Q: Which surface of the target does this binder cover?

A: A mostly helical patch of Pichia gluconokinase, where hydrophobic side chains lie among acidic and small polar ones, together with a neighboring loop. The 73-residue minibinder meets it through its first and third helices. The structures and every shift in binding are computed predictions, with no measurement to confirm them.

Q: The target sequence is: MACVVFIGGPSGTGKSTVSQELVSQLSKTVKCCLIEGDEWHSLANIEKMSNNIPLTDEDRWPWLKKLAQLASLNAKDYEVVVIACSMLKKSYRDLLKSELANDKNITKLSLFLLCNTYENVLRQMKQRKNHFFKESMLRSQYDTFEKPDESVESGVYILHCDHKTQRELADEIRGKL

The starting binder is: DEEEFDEDEDDEERERSYLRFIKMLKRYARQKGIDGKVLKKAEEIEKKLKKNPSNARSDKKEFIDIIKEAEKK

Structure prediction before any mutation:
Amino acid sequence: MACVVFIGGPSGTGKSTVSQELVSQLSKTVKCCLIEGDEWHSLANIEKMSNNIPLTDEDRWPWLKKLAQLASLNAKDYEVVVIACSMLKKSYRDLLKSELANDKNITKLSLFLLCNTYENVLRQMKQRKNHFFKESMLRSQYDTFEKPDESVESGVYILHCDHKTQRELADEIRGKL
Amino acid sequence: DEEEFDEDEDDEERERSYLRFIKMLKRYARQKGIDGKVLKKAEEIEKKLKKNPSNARSDKKEFIDIIKEAEKK
């Protein structure tokens, strides 16, 4: 019986770092695991991304279903399963919810979207002294991002990242588990 | 002069993209139980990159072909 938590958002919002912090905090008291979604792409998707070819929705459906399968499998052995996955479109979030809706091993399913303004993320990325980024790639992700509407997307939550540390964001997520 | 491939920024992007690609392929190969051949190839490429990072050439097609052949078994 497990809590399943997806943490998403565009590049630069820190979804992987927040996921790692949350798992670090929870592992002190419960059996918890982390699934990095980007590590589970098909060979075909890996080939596209390595050649800078954007994935289509059709490319993503099998990948998202795989992440749901992994969440269901790990829900048998872990008390909390954390998945880092961008989930930029509502249809992606809806698929994840649909795939997991009737899993008897899942007591709670929550999807958190880390949100910041494009301008704030761009400013923070430009201040990084040792990291490369491409502004056009960041813009593309923000243009794709369908910010959730909590009034119609049940179990989906917005976390506002501005002026918050990864620890504070992880604390907010933990408080809603 | 149909292309430009030797700018410093482009070299760093190619190396980072290639290392991410190798990481993803190692994970994929481990899942499929064909990681022995893939890991050996990945180690060869990683050694080349450590020796001279500007040699971040794309062996991506050959790497993919190795995996595809191993999966046919």

In the first step, proline in place of Arg16 and arginine in place of Tyr28 would impair the binder's recognition of the target. True?

A: True, predicted recognition is badly impaired. In the starting binder, Arg16 rests on the target's Phe132, and Tyr28 on its Ser42 and Leu43. The variant has no reliable placement. Proline may disrupt the first helix, and arginine may be a poor substitute for a ring against leucine. The starting design remains the current lead.

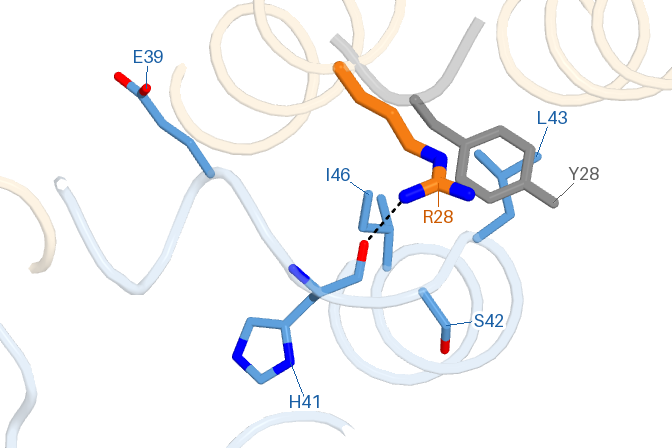
Arginine in place of Tyr28 near target Ser42, Leu43 and Ile46, with the old side chain gray, the new one orange and target residues blue. Each close-up shows one of several predicted models, with close polar atoms joined by dashes; the description keeps to bonds found in a majority of the models.

Q: Is arginine in place of Glu13, with asparagine in place of Leu25, an upgrade or a downgrade?

A: A large predicted downgrade, so neither is kept. Glu13 lies against target Phe132 and Lys134, and Leu25 against target Ile46, but the variant's position is uncertain. Arginine could repel the lysine, while polar asparagine could spoil a hydrophobic contact.

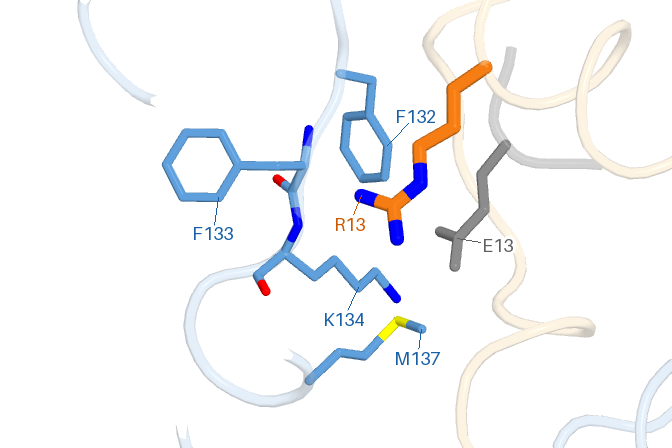
Arginine in place of Glu13, overlaid on the earlier pose beside target Phe132 and Lys134.

Q: Is binding increased, decreased or unchanged with tyrosine in place of Phe21, isoleucine in place of Lys23 and alanine in place of Tyr28?

A: Sharply decreased in the prediction, and all three are dropped. Phe21 originally touches target Ile46 and Ser50, and Lys23 forms a salt bridge with target Glu39. No dependable pose emerges to distinguish the effects of an added hydroxyl, a lost charge and a missing ring.

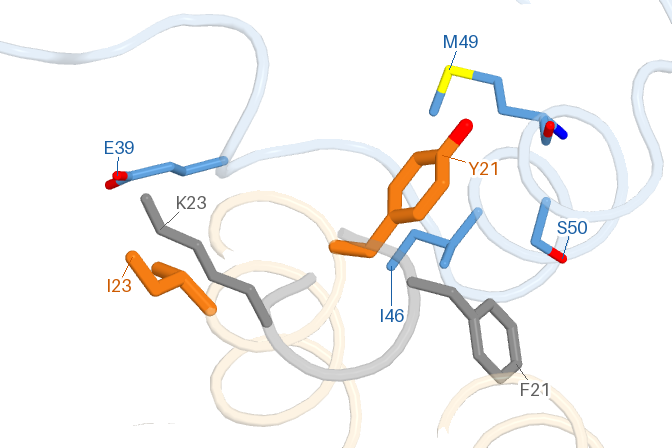
Tyrosine in place of Phe21 and isoleucine in place of Lys23, with target Glu39, Ile46 and Ser50.

Q: Proline in place of Ile64 and lysine in place of Ile67 would impair recognition. True?

A: True, the expected loss is severe, and the current lead stands. These third-helix isoleucines contact target Glu47 and Leu43, respectively. The new contacts are unclear, but proline plausibly distorts the helix, and lysine brings charge to a hydrophobic spot.

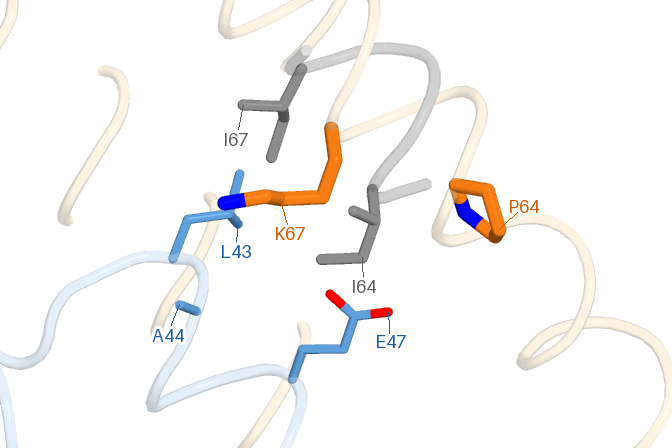
Proline in place of Ile64 and lysine in place of Ile67, overlaid on the earlier pose near target Leu43 and Glu47.

Q: Upgrade or downgrade: threonine in place of Gln31 and histidine in place of Lys60?

A: Neither; a predicted sideways move, which is not kept. Threonine loses glutamine's contact with target Trp40. Histidine still touches target Ser50, without lysine's hydrogen bond to its backbone. As the binder shifts, its Phe21 trades target Ile46 for Met49, and its Arg20 loses a salt bridge to target Asp38.

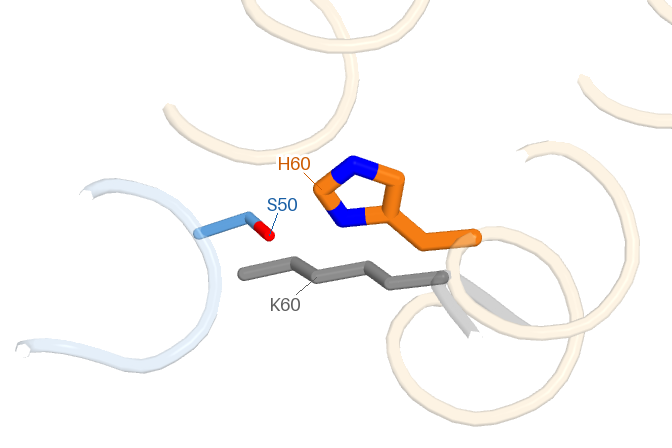
Histidine in place of Lys60 beside target Ser50, with the old binder overlaid on the new pose.

Q: How would you classify the effect of arginine in place of Phe21 alone?

A: Predicted binding is greatly decreased, so phenylalanine stays. Its ring covers target Ile46 and Ser50, whereas the arginine variant finds no convincing fit. This part of the first helix probably needs a nonpolar side chain.

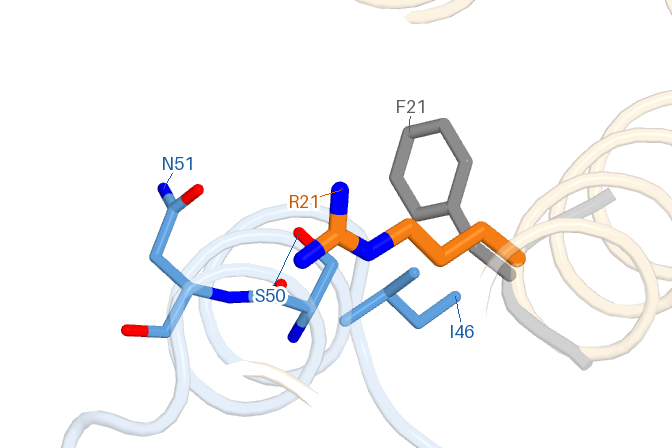
Arginine in place of Phe21, overlaid on the earlier pose near target Ile46, Ser50 and Asn51.

Q: Proline in place of Glu9, isoleucine in place of Leu25 and asparagine in place of Gln31 would impair recognition. True?

A: Not true; predicted recognition improves, and this becomes the current lead. The pose shifts, with Ile25 reaching target Leu43 as well as Ile46, and Asn31 retaining target Trp40. In the binder's opening loop, proline gives up a faint contact with target Phe132. It might stiffen that loop, but no single edit can be credited.

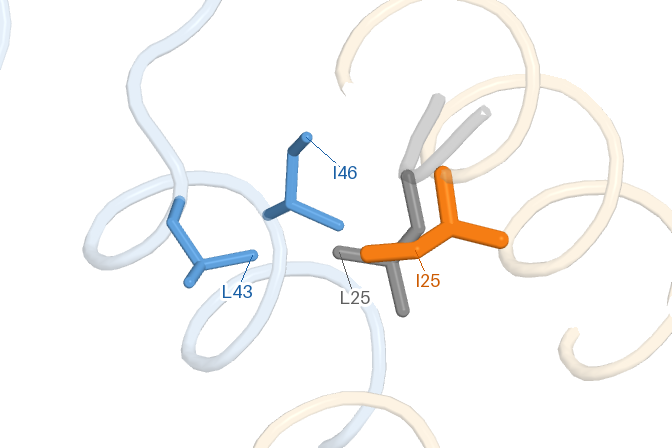
Isoleucine in place of Leu25, with target Leu43 and Ile46.

Q: Is phenylalanine in place of both Glu2 and Lys60 an upgrade or a downgrade?

A: A predicted upgrade, and both carry forward. Glu2 has no stable partner, while Phe2 grazes target Asp38 and Met49. Phe60 lies on target Ser50 without lysine's hydrogen bond, and target Met49 now meets binder Phe21 instead of Met24. Extra nonpolar surface may help, as may removing a negative charge near aspartate.

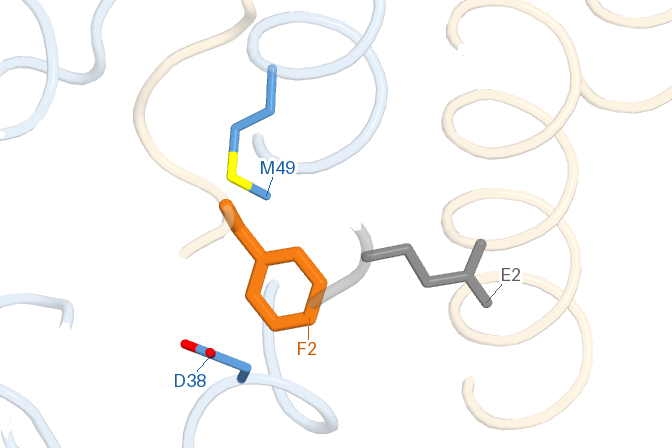
Phenylalanine in place of Glu2 near target Asp38 and Met49, with the old binder overlaid on the new pose.

Q: Increased, decreased or unchanged: binding with methionine in place of Tyr28 and phenylalanine in place of Asn31?

A: Strongly decreased, as modelled, and both are discarded. The current lead sets Tyr28 on target Ser42 and Leu43, and Asn31 on target Trp40. The variant cannot be placed with confidence. Losing one ring or crowding in another could be responsible.

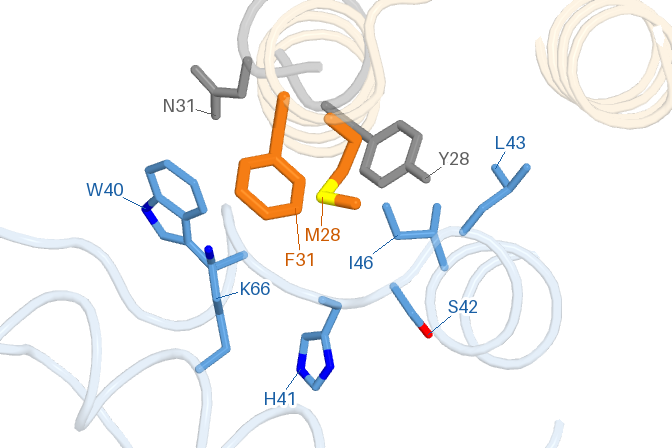
Methionine in place of Tyr28 and phenylalanine in place of Asn31, with target Trp40, Ser42 and Leu43.

Q: Glutamine in place of Asp1 and leucine in place of Glu4 would impair recognition. True?

A: Not true; predicted recognition stays about steady, and neither is adopted. Glutamine loses aspartate's glancing contacts with target Ser11 and Lys15. Unlike the unengaged Glu4, leucine nestles against target Ser11, Met125, Met137 and Leu138, yet this added packing from the loop brings no evident net benefit.

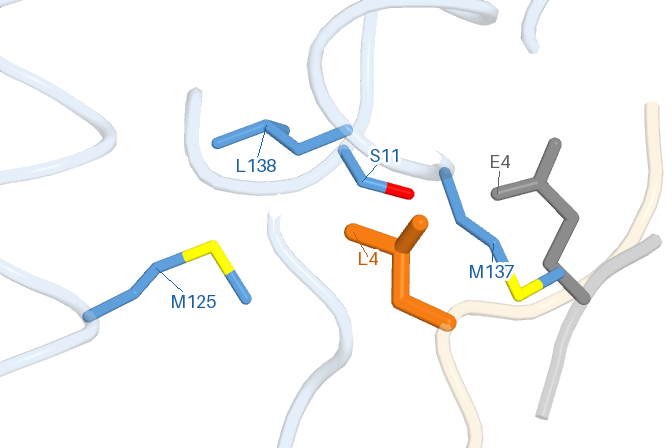
Leucine in place of Glu4 among target Ser11, Met125, Met137 and Leu138, with the old binder overlaid on the new pose.

Q: Is restoring leucine in place of Ile25 an upgrade or a downgrade?

A: Neither, by the prediction, so isoleucine stays. Leucine keeps target Ile46 but loses Leu43, and a shift brings binder Met24 against target Asp38. Either hydrophobic shape seems acceptable, suggesting that isoleucine alone does not explain the earlier gain.

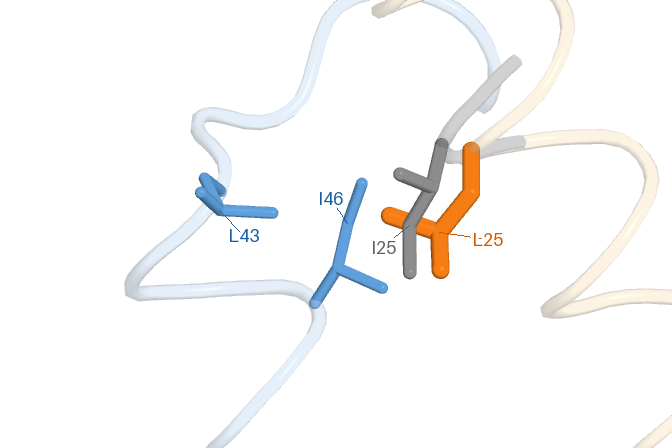
Leucine in place of Ile25, with target Leu43 and Ile46.

Q: How would you classify methionine in place of Glu4 with alanine in place of Phe60?

A: Computed binding is greatly decreased, and the current lead holds. Methionine gains target Met137, but alanine loses target Ser50, and binder Ile25 leaves target Leu43. Since position 4 appears to tolerate hydrophobic leucine, shrinking position 60 is the likelier cause.

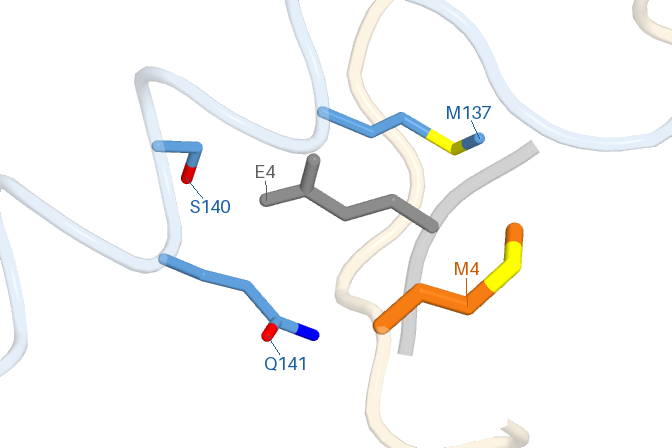
Methionine in place of Glu4, with target Met137, Ser140 and Gln141.

Q: Leucine in place of Tyr28 and aspartate in place of Lys68 would impair recognition. True?

A: True, predicted recognition falls steeply, and neither is kept. Both new residues still touch target Leu43, and the shifted binder's Met24 gains target Asp38. However, leucine loses target Ser42, and aspartate forfeits the third helix's salt bridge to target Glu47, which it may repel. Either loss could matter.

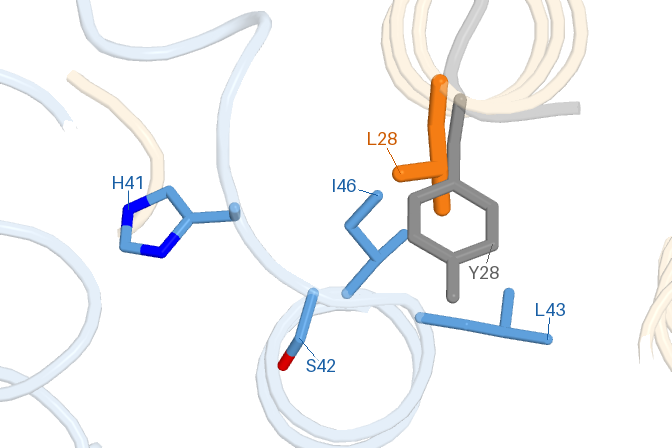
Leucine in place of Tyr28, with target Ser42, Leu43 and Ile46.

Q: Upgrade or downgrade: methionine in place of Ser17 and alanine in place of Arg27?

A: A predicted upgrade, giving a new current lead. Position 17 has no lasting target contact before or after, and alanine touches target Glu39 without arginine's salt bridge, so these first-helix contacts do not explain the gain. Changes elsewhere may contribute: binder Asp1 gains a hydrogen bond to target Ser86 and binder Arg16 meets target Phe132, although binder Ile25 loses target Leu43.

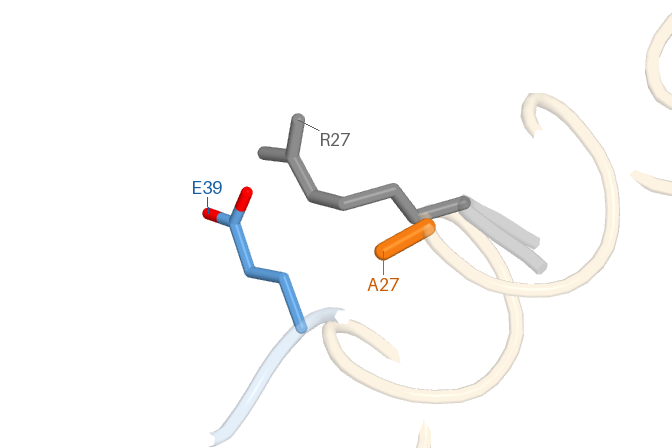
Alanine in place of Arg27, with target Glu39.

Q: Is binding increased, decreased or unchanged with leucine in place of Phe21?

A: Increased, as predicted, and leucine is kept. It contacts target Met49 and Ser50 just as the ring does, while target Leu43 regains binder Ile25 and loses binder Ile64. Unlike arginine, leucine preserves the nonpolar character, and its smaller size may let the helix settle better.

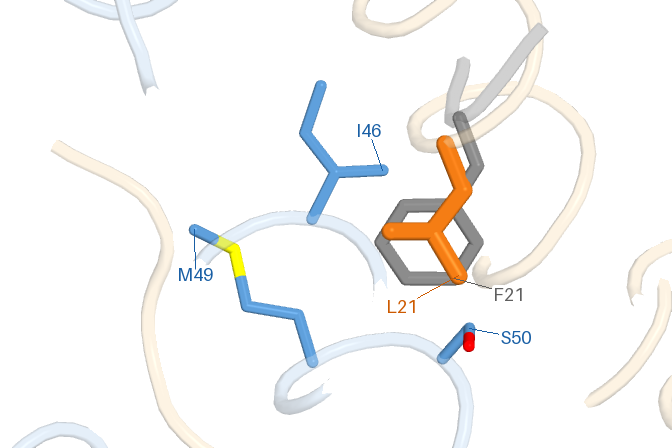
Leucine in place of Phe21, with target Ile46, Met49 and Ser50.

Q: Alanine in place of Glu12, lysine in place of Arg30 and phenylalanine in place of Ile64 would impair recognition. True?

A: True, the modelled loss is large, and all are dropped. Alanine gives up light contacts with target His131 and Phe132, and lysine loses arginine's salt bridge to target Glu39. Phe64 extends beyond target Glu47 to Leu43, Ile46 and Ser50, but may crowd its neighbors: binder Tyr18 loses its packing and hydrogen bond at target Ser50, and binder Ile25 loses target Leu43.

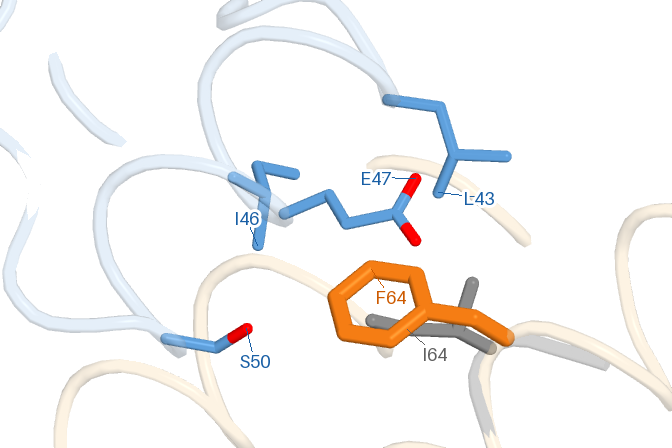
Phenylalanine in place of Ile64, with target Leu43, Ile46, Glu47 and Ser50.

Q: Is tyrosine in place of Arg20 an upgrade or a downgrade?

A: Neither; a sideways move in predicted binding, so arginine stays. Its salt bridge from the first helix to target Asp38 gives way to a hydrogen bond and packing with the same residue, which apparently compensate.

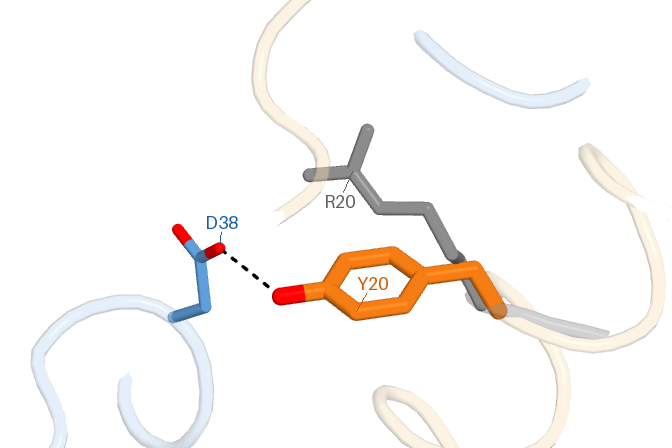
Tyrosine in place of Arg20, with target Asp38.

Q: Which design is best overall?

A: The current lead, carrying Phe2, Pro9, Met17, Leu21, Ile25, Ala27, Asn31 and Phe60. It has a confidently modelled interface and is predicted to bind far better than the start.

Its sequence is: DFEEFDEDPDDEERERMYLRLIKMIKAYARNKGIDGKVLKKAEEIEKKLKKNPSNARSDFKEFIDIIKEAEKK

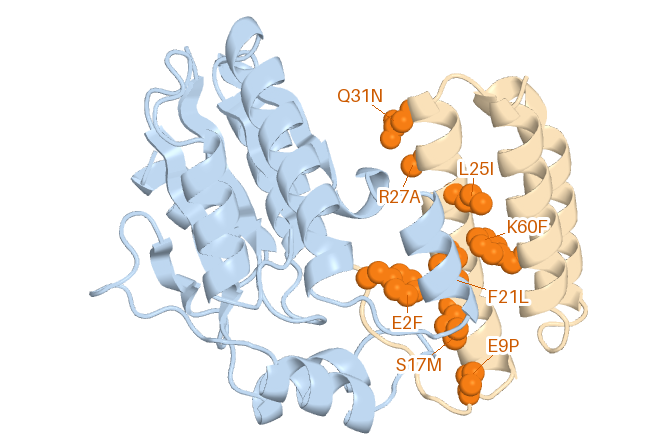
The whole final complex, with the target pale blue, the binder pale orange and side chains that differ from the start as orange spheres.

Q: What does this target want from a binder?

A: The predictions favor nonpolar cover over target Leu43, Ile46, Met49 and Ser50, supplied by binder Leu21, Met24, Ile25, Phe60 and Ile67. Single edits give the clearest guidance: leucine over phenylalanine at binder position 21, leucine or isoleucine at 25, and arginine or tyrosine at 20 to bond with target Asp38.

Combined edits suggest, less firmly, keeping Tyr28, Ile64 and a sizable side chain at 60. They also support retaining the salt bridges from binder Glu13, Arg30 and Lys68 to target Lys134, Glu39 and Glu47, respectively, although the one from binder Arg27 is dispensable.

The predictions argue against charge in the hydrophobic center, above all arginine at 21, and probably against proline within the helices. Extra contacts alone are no assurance of better predicted binding, especially when they displace existing ones.